# Varying an antibody Fv against a Pseudomonas lysozyme inhibitor domain protein

The target is a C-type lysozyme inhibitor domain-containing protein from Pseudomonas.

Target sequence: MRLYGVTLTLLALLGGCVSQPGGAPWTHWVCDGDIDLHWRHVDGAADQVEVRLEATERVYQLNRQEVGSGTFYTDGQLAFHSKGKQGLVYWAQTDELIGRGCKAPGK

Starting Fv, with heavy (HC) and light (LC) chains each numbered sequentially: VH: EVTLKESGPALVKPTQTLTLTCTFSGFLLATSDNDAGWIRQPPGKALEWLANIDSDDEKVYNPSLKNRLTISKDTSKNQVVLTMTNMDPVDTATYYCARLILGYMDVWGQGTMVTVSS VL: DIQMTQSPSSLSASVGDRVTITCLASEDIKLFLAWYQQKPGKAPKLLIYAAKYLESGVPSRFSGSGSGTDYTLTISSLQPEDFATYYCQQILALPWTFGGGTKVEIK

All structures and binding effects here are predicted, and none is measured.

## LC Y53F, E55Q and L92Y

LC Y53 lies against target Y90 and D95 to L97, hydrogen-bonding to the E96 backbone. LC E55 pairs with target R100, and LC L92 meets target V67 and G68. How does this mutant fare against the starting design?

It is predicted to fare better and becomes the incumbent. LC F53 and Y92 preserve the packing, while the E96 bond and R100 salt bridge disappear. Both seem dispensable, though the contacts do not explain the gain.

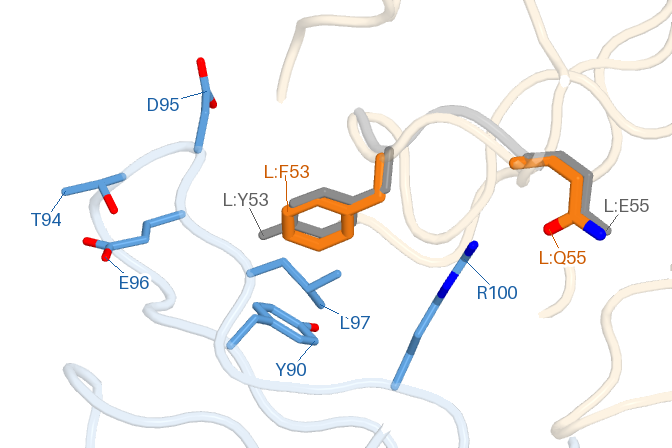
LC Y53F and E55Q near target Y90, E96 and R100, with old side chains gray, new ones orange and target residues blue. Only one of the repeated predictions is pictured each time, with dashes for its possible hydrogen bonds; only those that persist from model to model count as bonds in the text.

## HC L102P with LC L54F and L94S

HC L102 nestles against target H81, S82, K83, G87 and L88, while LC L54 and L94 graze target R100 and G68, respectively. Does predicted binding drop when all three are replaced?

Yes, steeply, and no reliable pose emerges. Proline may distort the HC loop and sacrifice leucine's broad packing.

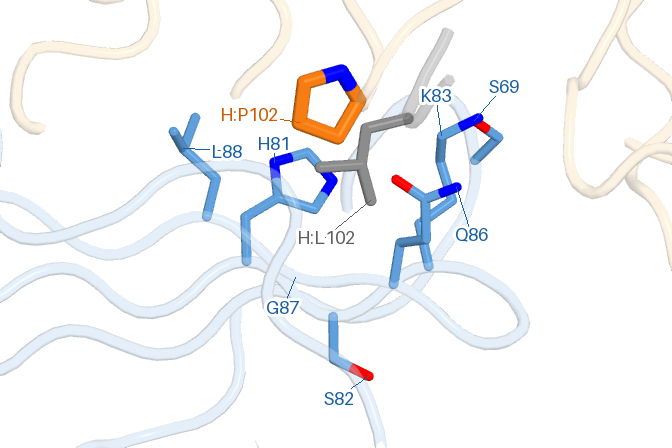
HC L102P beside target H81, K83 and L88.

## LC F32Y and Y49D

LC F32 touches target V67, F72 and H81. LC Y49 rests on target L88 and hydrogen-bonds to R100. Do these replacements weaken or strengthen binding?

They weaken it in the model, and the pose shifts. LC Y32 hydrogen-bonds to target S69 and H81, and LC D49 pairs with target R100. These polar links probably cannot repay the lost hydrophobic packing.

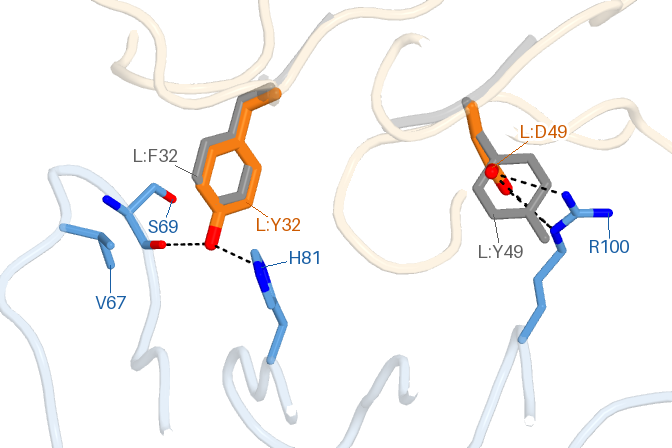
LC F32Y and Y49D near target S69, H81 and R100, with the old binder overlaid on the new pose.

## HC D54N, L102I and G103S

HC D54 forms a salt bridge with target K83, HC L102 covers the target strands around H81 and L88, and the HC G103 backbone bonds to target S69. How does this mutant compare with the incumbent?

It is predicted to fare far worse, with no dependable pose. Lost charge, altered branching or a crowded loop could each be responsible.

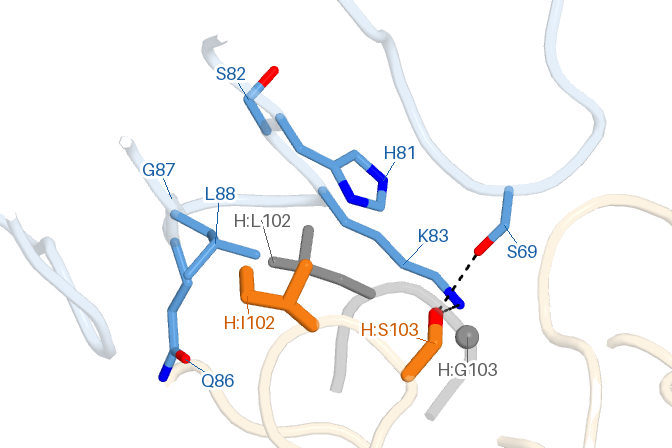
HC L102I and G103S near target S69, H81 and L88.

## LC F53Y and A93S

LC F53 sits on target Y90 and D95 to L97, and LC A93 brushes target G68. Does adding a hydroxyl to each lower predicted binding?

Yes, it drops. LC Y53 packs as phenylalanine does, without recovering its bond to target E96, and LC S93 stays marginal. The contacts offer no clear explanation.

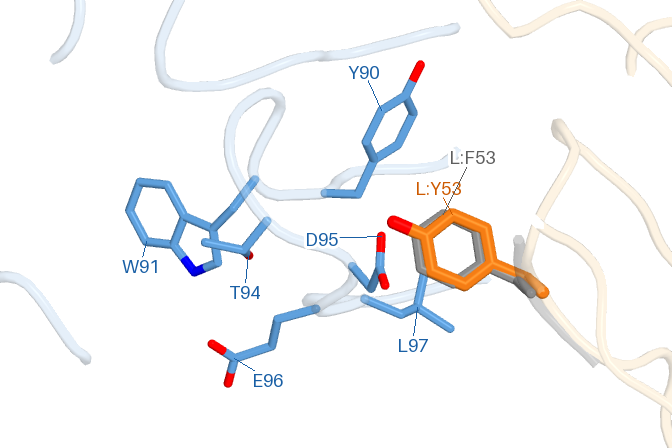
LC F53Y against target Y90, E96 and L97.

## HC L102S with LC K30I and F32W

HC L102 and LC F32 both press on target H81 and nearby residues, while LC K30 skims target Q65. Is the mutant expected to bind more weakly or more strongly?

More weakly, in a shifted pose. HC S102 hydrogen-bonds to target Q86 and G87, LC I30 reaches target E66 and F72, and LC W32 meets target G70, H81 and K83. Serine may be too small and polar to stand in for leucine.

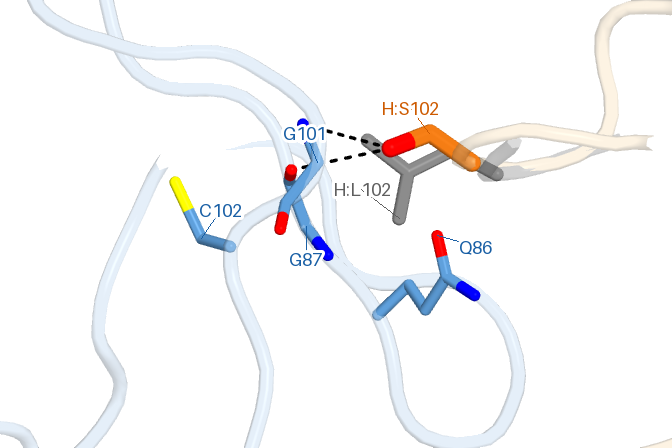
HC L102S near target Q86 and G87, with the old binder overlaid on the new pose.

## HC D33R with LC Y49V

HC D33 touches target G84 and hydrogen-bonds with K85 and Q86. LC Y49 spans target L88 and R100. How does this pair of replacements fare?

Far worse, by prediction, and the complex cannot be placed reliably. Arginine may be repelled by target K85, and valine lacks tyrosine's reach and hydroxyl.

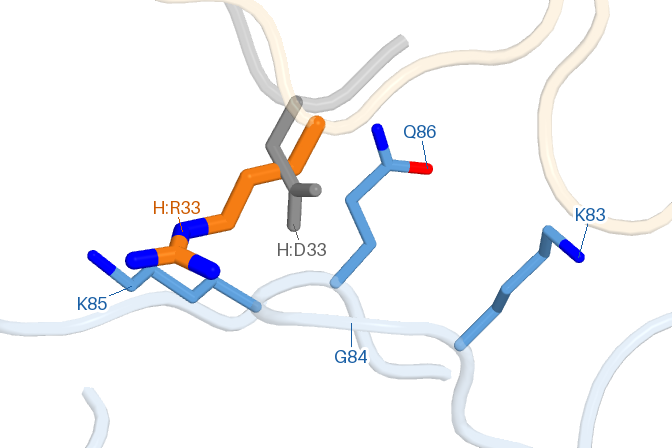
HC D33R near target K85 and Q86, overlaid on the incumbent's pose.

## HC L102G with LC Y92W

HC L102 lies across the target strands, while LC Y92 rests on target V67 and bonds backbone to backbone with G68. Does computed binding fall?

Yes, sharply, leaving no trustworthy pose. Glycine removes the side chain and probably loosens the loop, though the bulky tryptophan may contribute.

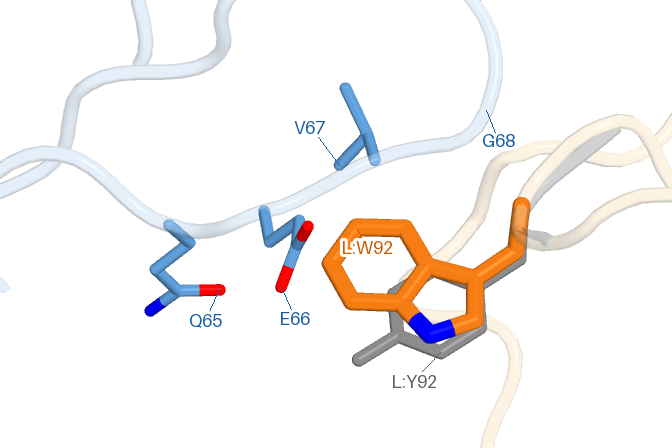
LC Y92W near target V67 and G68, overlaid on the incumbent's pose.

## LC F53M and L54Y

LC F53 covers the target patch around Y90 and L97, and LC L54 just reaches target R100. Do the replacements weaken or strengthen predicted binding?

They weaken it greatly, and the pose is uncertain. The patch may prefer a flat ring to flexible methionine, or tyrosine may disturb the LC loop.

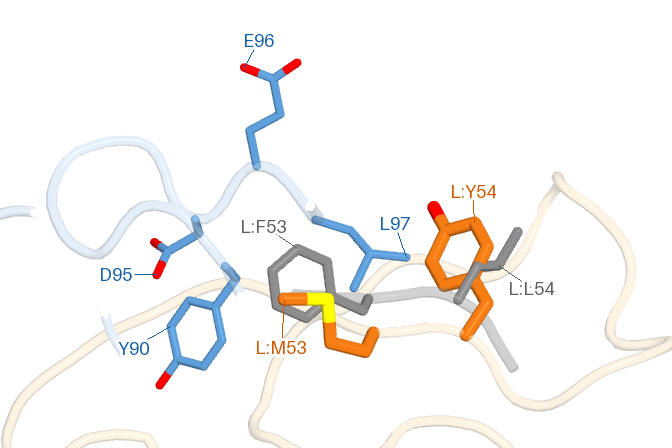
LC F53M and L54Y beside target Y90 and L97.

## HC D54N with LC K52H

HC D54 pairs with target K83. LC K52 touches target T94 and D95, bonding to the T94 backbone. How does the mutant measure up?

It is predicted to fare far worse and finds no convincing pose. Asparagine cannot form the salt bridge, and the shorter histidine may miss the target backbone.

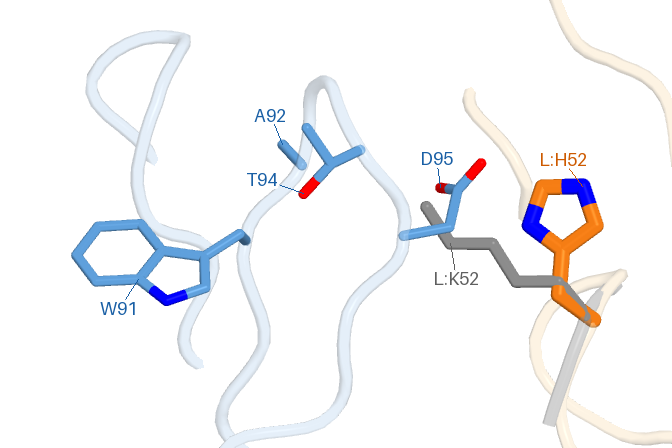
LC K52H near target T94 and D95.

## HC D33P, D35K and D54P

HC D33 holds the target loop at G84 and K85, while HC D35 and D54 both form salt bridges with target K83. Does modelled binding drop?

Yes, heavily, with no credible pose. Removing three acids and adding a lysine likely suits this positively charged patch poorly, and the prolines may strain the loops.

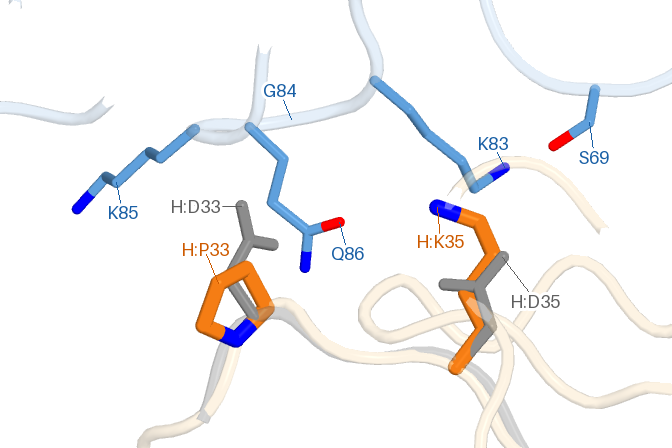
HC D33P and D35K near target K83 and K85, overlaid on the incumbent's pose.

## HC L102D with LC F32Y and L94H

HC L102 and LC F32 together cover target V67, F72, H81 and L88, and LC L94 grazes target G68. Does predicted binding weaken or strengthen?

It weakens, and the pose moves. HC D102 still touches target L88 and hydrogen-bonds to Q86, G87 and G101. LC Y32 bonds to target T71 and S82, while LC H94 makes no lasting contact. Hydrogen bonds again seem a poor trade for nonpolar packing.

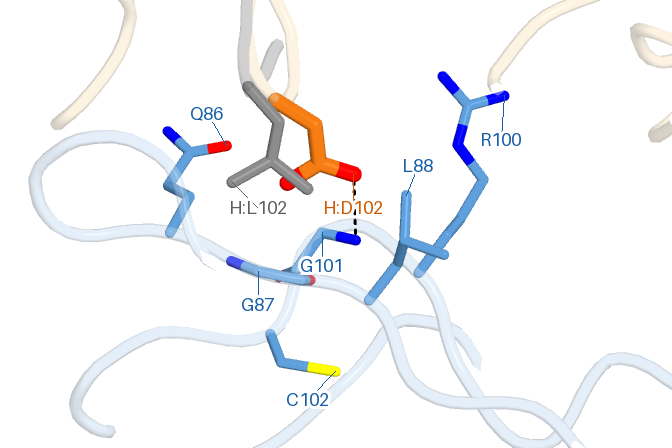
HC L102D near target Q86, G87 and G101, with the old binder overlaid on the new pose.

## LC K30I and W96F

LC K30 hardly reaches target Q65, and LC W96 leans on target G68 and S69. How does this mutant fare against the incumbent?

It fares better in the prediction, and both replacements carry forward. LC I30 now meets target F72, while LC F96 keeps only target G68. The added hydrophobic contact is a plausible cause, although neither replacement is tested alone.

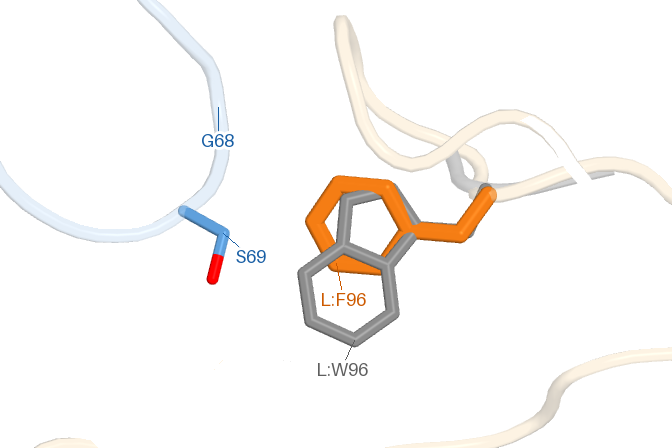
LC W96F beside target G68 and S69.

## LC F53W and Y92V

LC F53 contacts target Y90, E96 and L97, and LC Y92 contacts target V67 and G68. Is binding expected to drop?

Yes, it drops. Both positions keep their partners and LC W53 adds target D95. However, LC K52 trades its bond to target W91 for a salt bridge with D95, and LC Y49 loses packing against target R100. The larger ring may displace its neighbours.

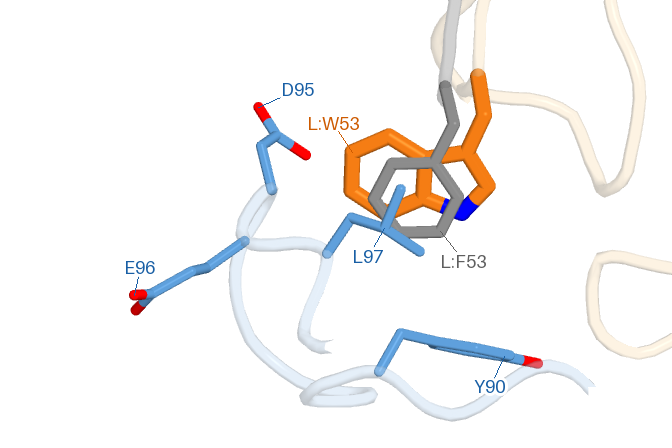
LC F53W against target Y90, D95 and L97.

## HC N34A with LC Y92K

HC N34 has no persistent target contact, while LC Y92 lies along target V67 and G68. Do these replacements weaken or strengthen predicted binding?

They strengthen it, making this mutant the incumbent. LC K92 retains both contacts and adds a hydrogen bond to the target E66 backbone, while HC A34 brushes target Q86. The extra bond may help, as may a subtle change in the HC loop.

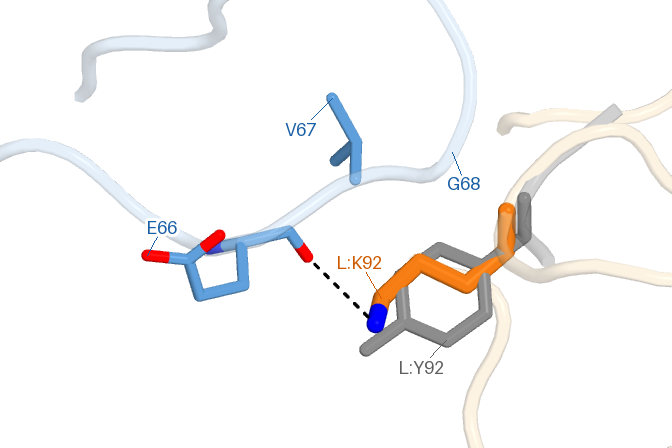
LC Y92K alongside target E66, V67 and G68.

## HC L102N with LC F32I

HC L102 spans target H81 to K83, G87 and L88, and LC F32 sits against target V67, F72 and H81. How does this mutant compare?

It is predicted to fare worse. LC I32 keeps the same partners, but HC N102 retains only target L88, and LC Y49 loses its hydrogen bond to target R100. Reduced packing across the strands is a likely cost.

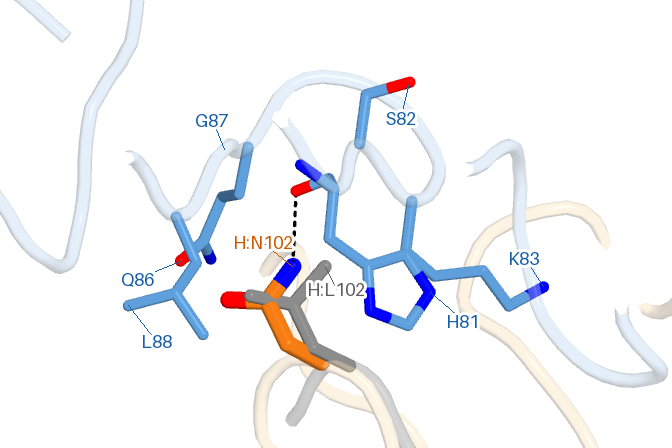
HC L102N near target H81, K83 and L88.

## HC D33Y with LC F53W

HC D33 hugs target G84 to Q86, bonding to the K85 and Q86 backbone. LC F53 rests on target Y90, E96 and L97. Does computed binding decline?

Yes, it does. HC Y33 touches target G84 and K85 without hydrogen bonds, and LC W53 exchanges target E96 for D95. Losing aspartate's bonds probably matters, though tryptophan may share the blame.

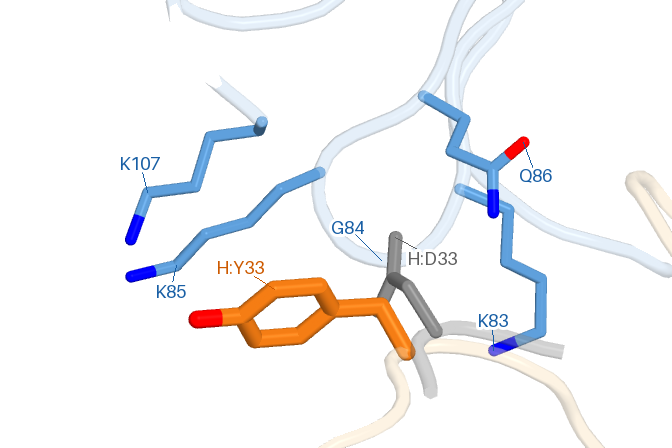
HC D33Y beside target G84, K85 and Q86.

## HC D54R and I101A with LC I30T

HC D54 pairs with target K83, HC I101 touches target Q86, and LC I30 touches target F72. Is predicted binding weaker or stronger?

Much weaker, with no reliable pose. Arginine likely repels target K83, and the smaller side chains may give up packing.

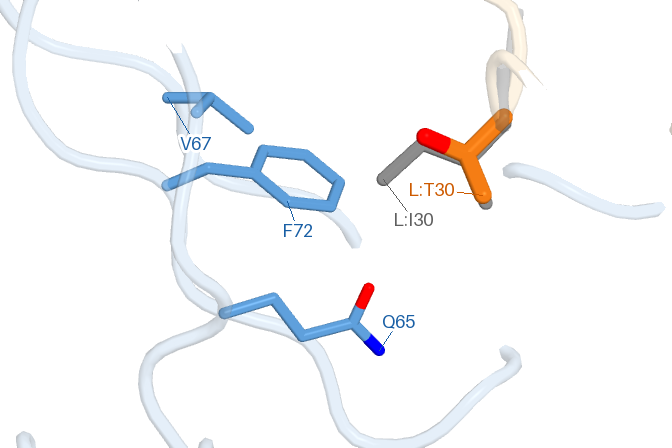
LC I30T near target Q65, V67 and F72, overlaid on the incumbent's pose.

## The resulting design

The best design carries HC N34A with LC K30I, Y53F, E55Q, L92K and W96F, and is predicted to bind far better than the start, with a confidently modelled interface.

Final sequence: VH: EVTLKESGPALVKPTQTLTLTCTFSGFLLATSDADAGWIRQPPGKALEWLANIDSDDEKVYNPSLKNRLTISKDTSKNQVVLTMTNMDPVDTATYYCARLILGYMDVWGQGTMVTVSS VL: DIQMTQSPSSLSASVGDRVTITCLASEDIILFLAWYQQKPGKAPKLLIYAAKFLQSGVPSRFSGSGSGTDYTLTISSLQPEDFATYYCQQIKALPFTFGGGTKVEIK

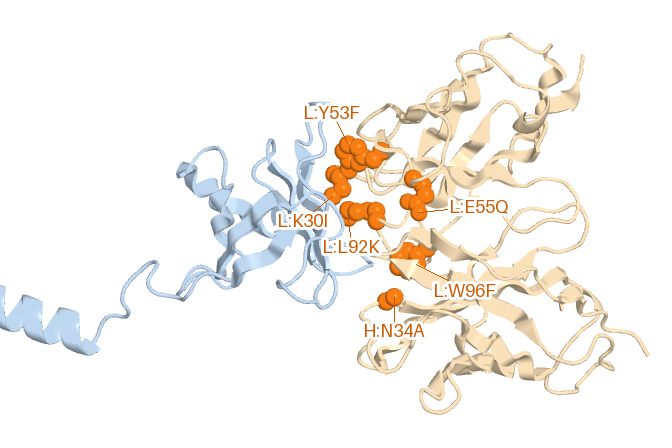
The final complex, with the target pale blue, the binder pale orange and side chains that differ from the start as orange spheres.

## What the target wants

Because replacements come in groups, single-position preferences are inferences. The predictions favor acids facing the target's lysine-bearing stretch: HC D35 and D54 for K83, and HC D33 for the backbone of K85 and Q86. They also favor nonpolar packing, with HC L102 across target H81 and L88, LC F32 and I30 at target F72, LC F53 on target Y90 and L97, and LC F96 at target G68.

Around these, the favored design uses LC K52 and K92 to hydrogen-bond to target loop backbones, and LC Y49 to engage target L88 and R100. The predictions argue against neutralizing or reversing the HC acids, replacing HC L102, enlarging LC F32 or F53, or trading hydrophobic packing for extra polar contacts.